# Substitutions in a minibinder for a MerR family regulator

The target is a MerR family transcriptional regulator from Alphaproteobacteria, possibly just one domain of it. Its binding site consists of an exposed β-strand and the surrounding helices and loops.

Target sequence: MPHRTVTTARAAEIVGVGYEGLRSYLKRGLGGRAGMLPGFHKPGTDIHDDPNPRAKWKRFSVPDLCLFRMAKLLIDAGFTFEAANSVVSQQDLWSAFAHDRKPVPRLMAIWPPYGNHIIYEPDQMELLKKALEEAPEIVTLINLGEVHAHVLAALGSEGSPRADAEQSAA

Starting 77-residue binder: SEEIIEEAIKEALELLRRARNEVVDEFPDELNDELFEGGVNIITVRITLTATITFTDDGGFDIEVEVYKPQIYISRS

Predicted complex (target, then binder):
Amino acid sequence: MPHRTVTTARAAEIVGVGYEGLRSYLKRGLGGRAGMLPGFHKPGTDIHDDPNPRAKWKRFSVPDLCLFRMAKLLIDAGFTFEAANSVVSQQDLWSAFAHDRKPVPRLMAIWPPYGNHIIYEPDQMELLKKALEEAPEIVTLINLGEVHAHVLAALGSEGSPRADAEQSAA
Amino acid sequence: SEEIIEEAIKEALELLRRARNEVVDEFPDELNDELFEGGVNIITVRITLTATITFTDDGGFDIEVEVYKPQIYISRS
């Protein structure tokens, strides 16, 4: 079964940014290491030379959307793009979203310099305490389950058959 | 002297570390349920501590550590 992916325009809607905003993030390298599927953008290929460049438009998976949503939430909370991108570029974060078929109650603790992080679940409270002991003053916690739930809810809404199907049968 | 100042700073840093660990140890497990609550996107926890060094007439020093109430900020969608 093919994995569900969306276009850039739909990704922007799900993430909660404007289309041009997401394109700007992507041009600046948002998520460049994490979650990119082979074949969406081949390195060294100039799309302006391709006779059918629309066949090369990027498609974004559920983990990609979760990472973009996290970056948007962090930037809205006052993080620089560079800090937000450092956070969402962690491979273990992409793997967590890619492995889970449904939202799992996980938090990601981050602290300066950004790249420092711990991902933990409800039975791992000792990891939060380690983060609080190690951080110089501030620890930021991101609710990964809520991010995942937001993305899946948006995708389910798009793919759900309408009750109108029974109306047409009547 | 420079040696006494360095010793005071070293001791102040150790007292700050211990005070921070005590604050962290007091974080209740009940907060864990709130941290995983749906509708909550981002939580920021700030722990602020200060140390004041007072040099005394006998050539020593006293250190007072102040622990501020932890600040928790919650962002909801």

The binder's first strand pairs with the target strand, while its first helix lies alongside. All structures and binding effects here are computed and have not been tested experimentally.

Each mutant is made from the incumbent, the best design so far, and compared with it. Residues belong to the binder unless identified as the target's.

## 1. Ile42Glu/Arg46Lys

Problem: How does Ile42Glu/Arg46Lys look for binding?

Solution: Very poor; predicted binding deteriorates sharply. In the first strand, Ile42 rests against target Leu73 and Leu74, and Arg46 forms a salt bridge with target Glu137. The mutant cannot be placed reliably, but putting a carboxylate among leucines seems costlier than exchanging two positive residues. The starting design stays.

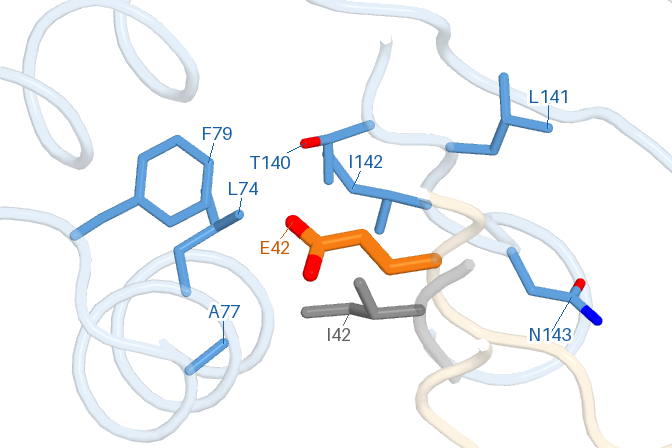
Ile42Glu is overlaid on the earlier pose near target Leu74 and Ile142, with the old side chain gray, the new orange and target residues blue. These views use one predicted model apiece and draw its polar contacts as dashes; only those that persist from model to model count as bonds in the text.

## 2. Ile43Val/Thr44Arg/Val45Asn

Problem: Is Ile43Val/Thr44Arg/Val45Asn an upgrade over the incumbent?

Solution: No, it is a large predicted downgrade. Ile43 and Val45 pair with the target backbone while their side chains meet target Leu141 and Leu132, respectively. No dependable pose emerges, so the explanation is tentative: polar asparagine may suit neither the strand nor its hydrophobic surroundings.

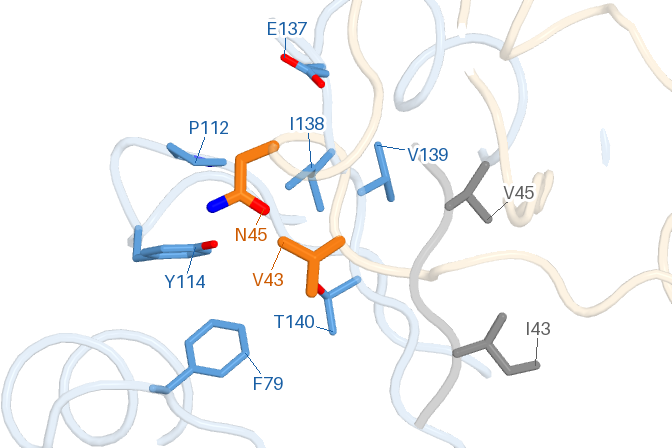
Val45Asn and Ile43Val are overlaid on the earlier pose near target Ile138, Val139 and Thr140.

## 3. Val24Lys/Asp29Met/Ile47Arg

Problem: Will Val24Lys/Asp29Met/Ile47Arg let the binder engage the target more strongly?

Solution: No, less strongly, according to the prediction. Helical Val24 and strand residue Ile47 both touch target Leu132, and neither charged replacement does, although Arg47 preserves the backbone pairing. Met29 finds no lasting partner. Leu31 now reaches target Leu132, apparently without making up for the lost packing.

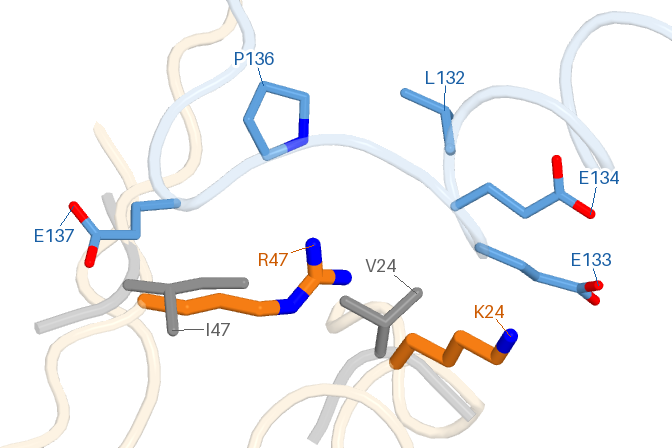
Ile47Arg and Val24Lys appear near target Leu132 and Glu133, with the old binder overlaid on the new pose.

## 4. Leu35Val/Ile42Val/Ile47Lys

Problem: Is Leu35Val/Ile42Val/Ile47Lys likely to strengthen binding?

Solution: No, it is expected to weaken binding greatly. Leu35, in the helix, contacts target Leu107 and Leu141, and both isoleucines also meet target leucines. Shortening two side chains and charging a third plausibly erodes this hydrophobic core, though there is no trustworthy pose to check.

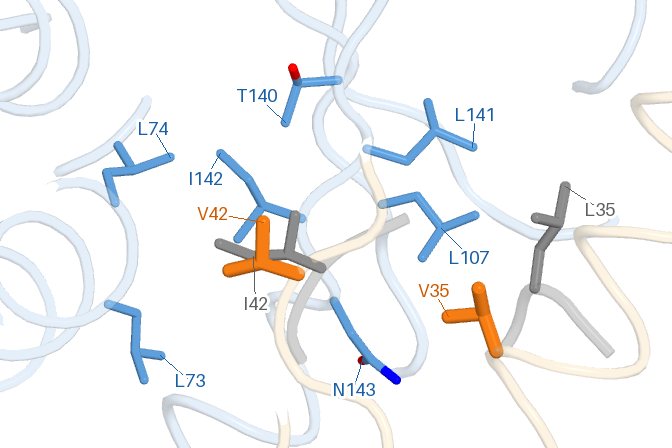
Ile42Val and Leu35Val are shown with target Leu73, Leu74, Leu107 and Leu141.

## 5. Phe27Tyr/Pro28Phe/Tyr73Arg

Problem: Does Phe27Tyr/Pro28Phe/Tyr73Arg make the binder stick better?

Solution: Yes, it improves predicted binding and becomes the incumbent. Pro28 only grazes target Met125, whereas Phe28 settles against target Met125, Leu128 and Leu141. Covering that patch while removing a proline from the helix is a plausible benefit, though it is not tested alone. Tyr27 gives up contact with target Leu132, Arg73 brushes target Ala77, and Asp25 gains a salt bridge to target Lys129.

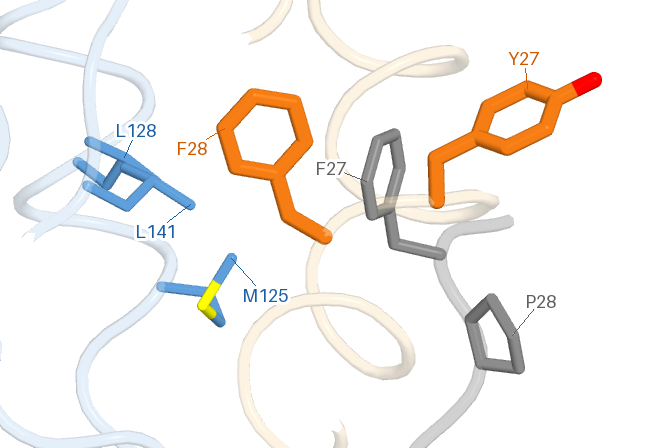
Pro28Phe and Phe27Tyr appear with target Met125, Leu128 and Leu141, with the old binder overlaid on the new pose.

## 6. Asn21Lys/Asn32Leu/Ser75Phe

Problem: How does Asn21Lys/Asn32Leu/Ser75Phe bind compared with the incumbent?

Solution: It is predicted to bind more tightly and is carried forward. Position 21 switches from target Lys129 to target Glu133, a suitable neighbor for lysine. Asn32 touches target Leu107 and hydrogen-bonds to target Tyr120; Leu32 instead meets target Met125. In the third strand, Phe75 covers target Ala77, which serine scarcely reaches. Any of the three could contribute.

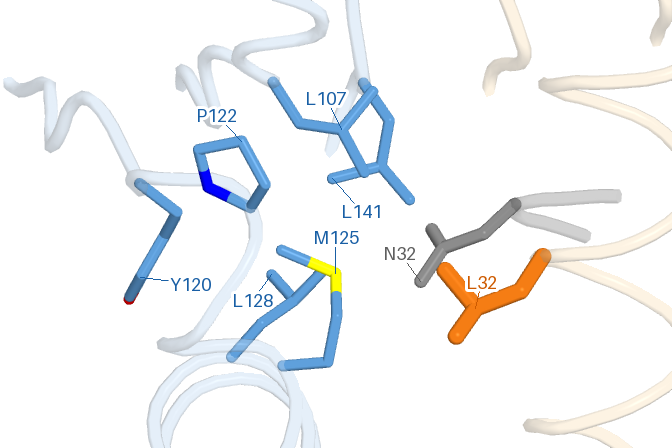
Asn32Leu is shown with target Leu107, Tyr120 and Met125.

## 7. Ile5Thr/Phe36Leu/Ser77Asn

Problem: What is the outlook for binding with Ile5Thr/Phe36Leu/Ser77Asn?

Solution: Unremarkable, with predicted binding about unchanged, so the incumbent stays. Position 5 has no stable target contact, and Leu36, late in the helix, touches target Leu107 as phenylalanine does. Terminal Asn77 keeps a hydrogen bond to target Arg69 and adds one to target Glu146, without evident net benefit.

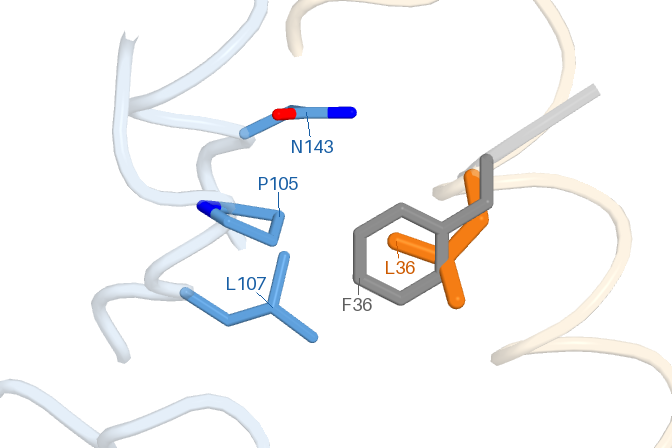
Phe36Leu is shown with target Pro105, Leu107 and Asn143.

## 8. Arg20Tyr/Arg73Tyr/Ser77Asp

Problem: Does Arg20Tyr/Arg73Tyr/Ser77Asp count as an upgrade?

Solution: No, it is a modeled downgrade. From the helix, Arg20 hydrogen-bonds to the backbone of target Leu132, Ala135 and Pro136. Tyrosine merely leans on target Ala135, and the lost bonds probably outweigh Asp77's new salt bridges to target Arg69 and Lys72. Asp77 may also be repelled by nearby target Asp76, while position 73 stays disengaged.

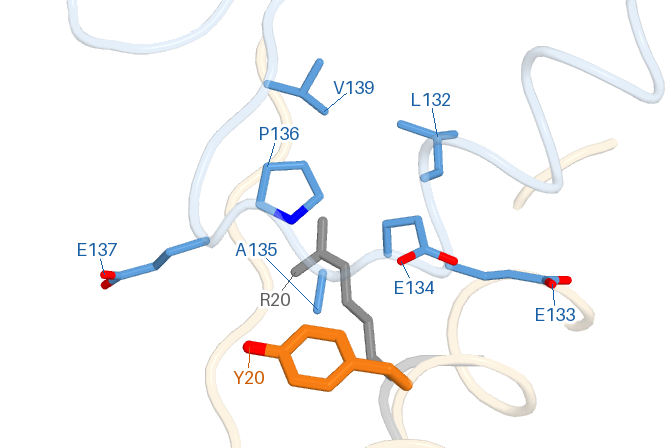
Arg20Tyr is shown with target Leu132, Ala135 and Pro136.

## 9. Arg20Ala/Arg46Asn/Ile47Pro

Problem: Will the binder engage more strongly with Arg20Ala/Arg46Asn/Ile47Pro?

Solution: No, computed binding is far weaker. Alanine cannot make Arg20's hydrogen bonds, and Asn46 loses the salt bridge to target Glu137. Pro47, which lacks an amide hydrogen and fits strands poorly, no longer pairs with that glutamate's backbone, and Thr48 loses its bond to the same residue. These losses probably compound one another.

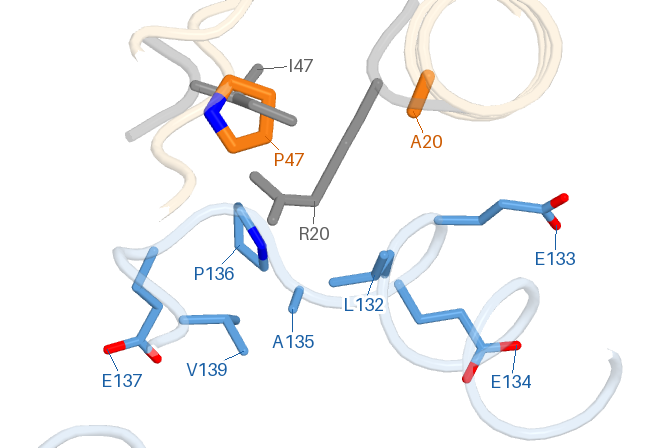
Arg20Ala and Ile47Pro are shown with target Glu133, Ala135 and Glu137.

## 10. Val40Ala/Thr44Ile

Problem: Is stronger binding likely with Val40Ala/Thr44Ile?

Solution: Yes, that is the prediction, and this mutant becomes the incumbent. In the strand, Ile44 replaces a hydrogen bond to target Thr140 with nonpolar packing, while loop position 40 remains peripheral. Ile42 gains contact with target Ala77, and Phe36 with target Pro105. This suggests a snugger fit, although neither substitution can be credited alone.

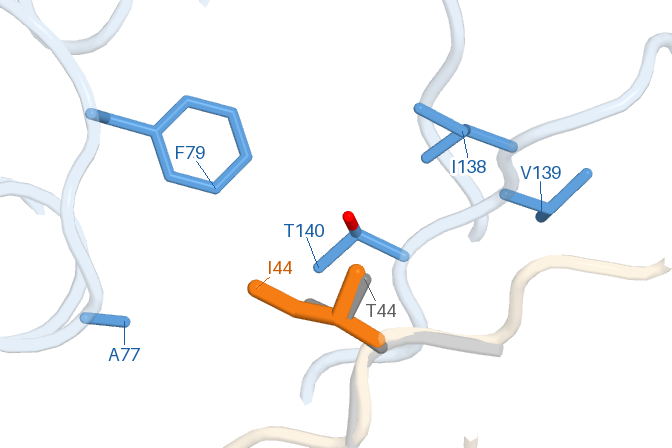
Thr44Ile is shown with target Ala77, Phe79 and Thr140.

## 11. Asp25Glu/Phe36Ile/Phe75Trp

Problem: Does Asp25Glu/Phe36Ile/Phe75Trp help the binder stick?

Solution: No, predicted binding stays roughly where it is, and the mutant is set aside. Glu25 reproduces aspartate's salt bridge to target Lys129 and its proximity to negative target Glu133. Trp75 still covers target Ala77. Ile36 loses the ring's contacts, suggesting that they are dispensable here.

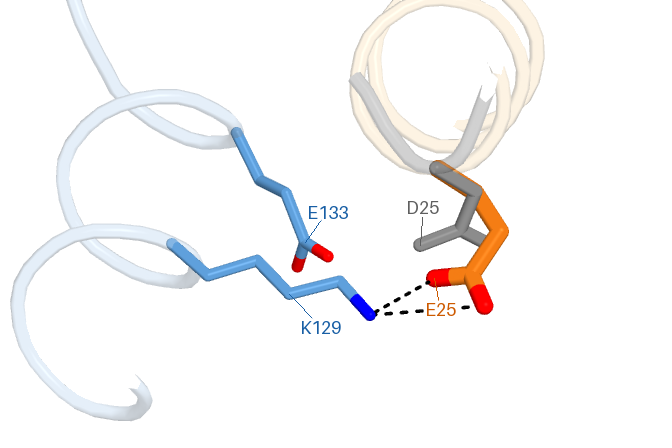
Asp25Glu is shown with target Lys129 and Glu133.

## 12. Arg20Asn/Leu32Phe/Ile43Phe

Problem: How does binding by Arg20Asn/Leu32Phe/Ile43Phe compare with the incumbent's?

Solution: It is modeled as weaker. The shorter Asn20 keeps hydrogen bonds to the backbone of target Leu132 and Glu133 but loses those to target Ala135 and Pro136. Phe32 only skims target Met125, while Phe43 preserves strand pairing. Reduced reach at position 20 would fit the earlier arginine replacements, though either new ring may contribute.

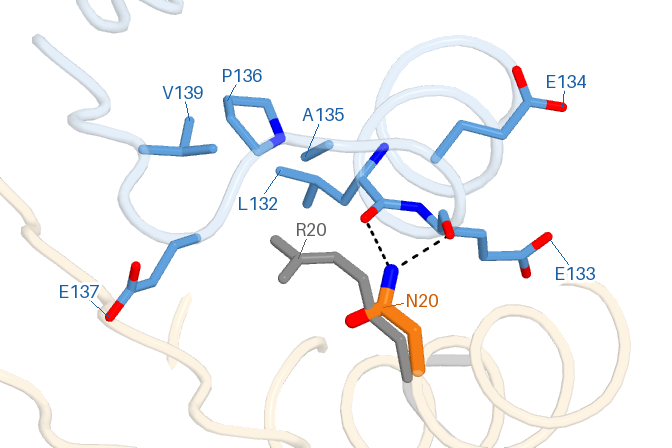
Arg20Asn is shown with target Leu132, Glu133, Ala135 and Pro136.

## 13. Leu32Ile/Phe36Met/Phe75Met

Problem: How does binding look with Leu32Ile/Phe36Met/Phe75Met?

Solution: Essentially unchanged in the prediction, so the incumbent remains. Met36 retains contact with target Pro105 and Leu107, and Met75 with target Ala77, while Ile32 touches target Met125 more lightly than leucine does. Flexible nonpolar side chains apparently can stand in for both rings.

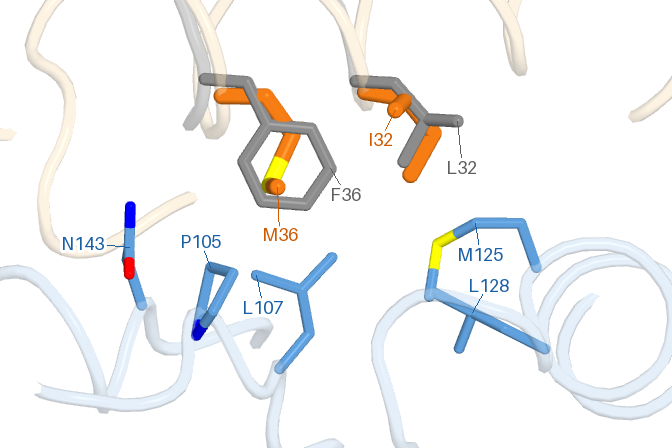
Phe36Met and Leu32Ile are shown with target Pro105, Leu107 and Met125.

## 14. Lys21Asn/Asp25Ala/Phe36Tyr

Problem: Is Lys21Asn/Asp25Ala/Phe36Tyr an upgrade for binding?

Solution: No, it is a predicted sideways move and is not kept. Asn21 still touches target Glu133. Ala25 removes both an attraction to target Lys129 and a likely repulsion from target Glu133, which may cancel. Tyr36 adds a hydrogen bond to the backbone of target Pro105 with no apparent overall gain.

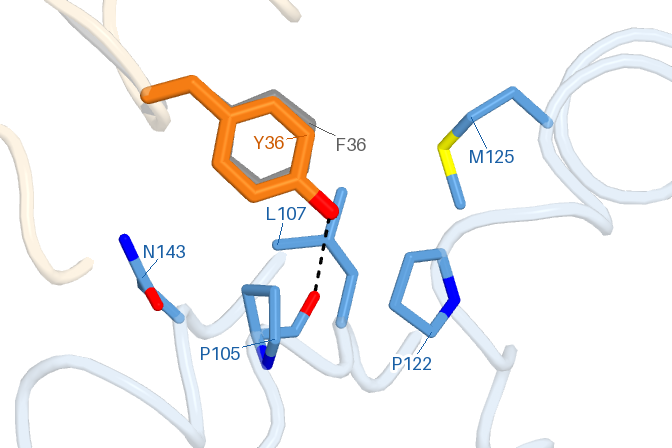
Phe36Tyr is shown with target Pro105, Leu107 and Met125.

## 15. Val24Arg/Phe28Arg/Phe36Leu

Problem: Will Val24Arg/Phe28Arg/Phe36Leu engage the target more strongly?

Solution: No, it is expected to engage far less strongly. Val24 and Phe28 cover target Leu132, and Phe28 also covers target Met125 and Leu128. The arginines abandon this patch: Arg24 bonds to the backbone of target Pro136, and Arg28 pairs with target Glu133. New polar contacts apparently cannot replace the hydrophobic packing. Leu36, tolerated in mutant 7, is a less likely cause.

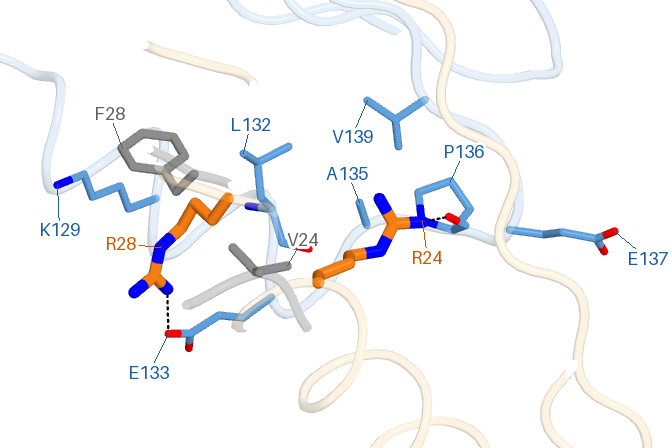
Val24Arg and Phe28Arg are shown with target Lys129, Leu132, Glu133 and Pro136.

## 16. Leu31Met/Phe36Tyr/Ala40Asp

Problem: Is Leu31Met/Phe36Tyr/Ala40Asp likely to tighten binding?

Solution: No, it is predicted to weaken it. Helix position 31 and loop position 40 make only glancing contacts before and after, and Tyr36 bonds to target Pro105 as in the neutral mutant 14. Ile42 loses contact with target Ala77, and Ser77 regains its bond to target Arg69. These small shifts do not clearly explain the result.

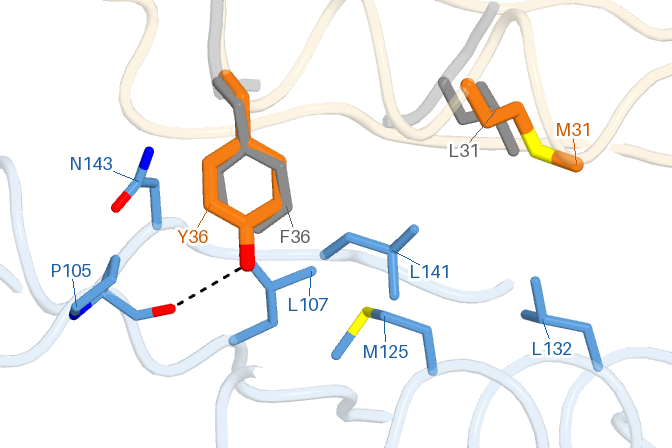
Phe36Tyr and Leu31Met are shown with target Pro105, Leu107, Leu132 and Leu141.

## What this target wants from a binder

The best design is mutant 10, which also carries the substitutions of mutants 5 and 6. Its predicted binding is far better than the starting design's, and its interface is modeled with confidence.

Final sequence: SEEIIEEAIKEALELLRRARKEVVDEYFDELLDELFEGGANIIIVRITLTATITFTDDGGFDIEVEVYKPQIRIFRS

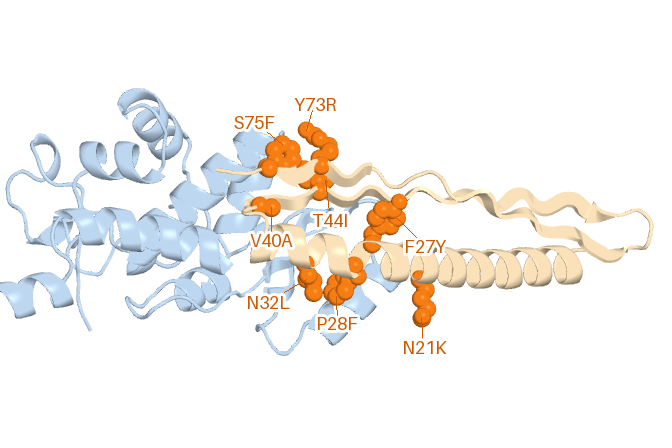
The final complex shows the target in pale blue and the binder in pale orange, with side chains that differ from the start as orange spheres.

Because substitutions come in groups, individual roles remain inferences. The predictions favor an intact strand in which Asn41, Ile43, Val45 and Ile47 pair with target Asn143, Leu141, Val139 and Glu137. They favor nonpolar side chains at positions 42 to 45 and 47, with Arg46 and Thr48 engaging target Glu137.

On the helix, they favor Arg20 for reaching the target backbone, and hydrophobic residues at 24, 28, 32 and 35 to cover target Leu132, Leu128, Met125, Leu107 and Leu141. Positions 21, 25 and 36 appear more forgiving, and several large nonpolar residues serve at 75.

The changes to avoid, by these predictions, are replacing Arg20, putting proline in the paired strand, and introducing charge at the hydrophobic positions 24, 28, 42 and 47.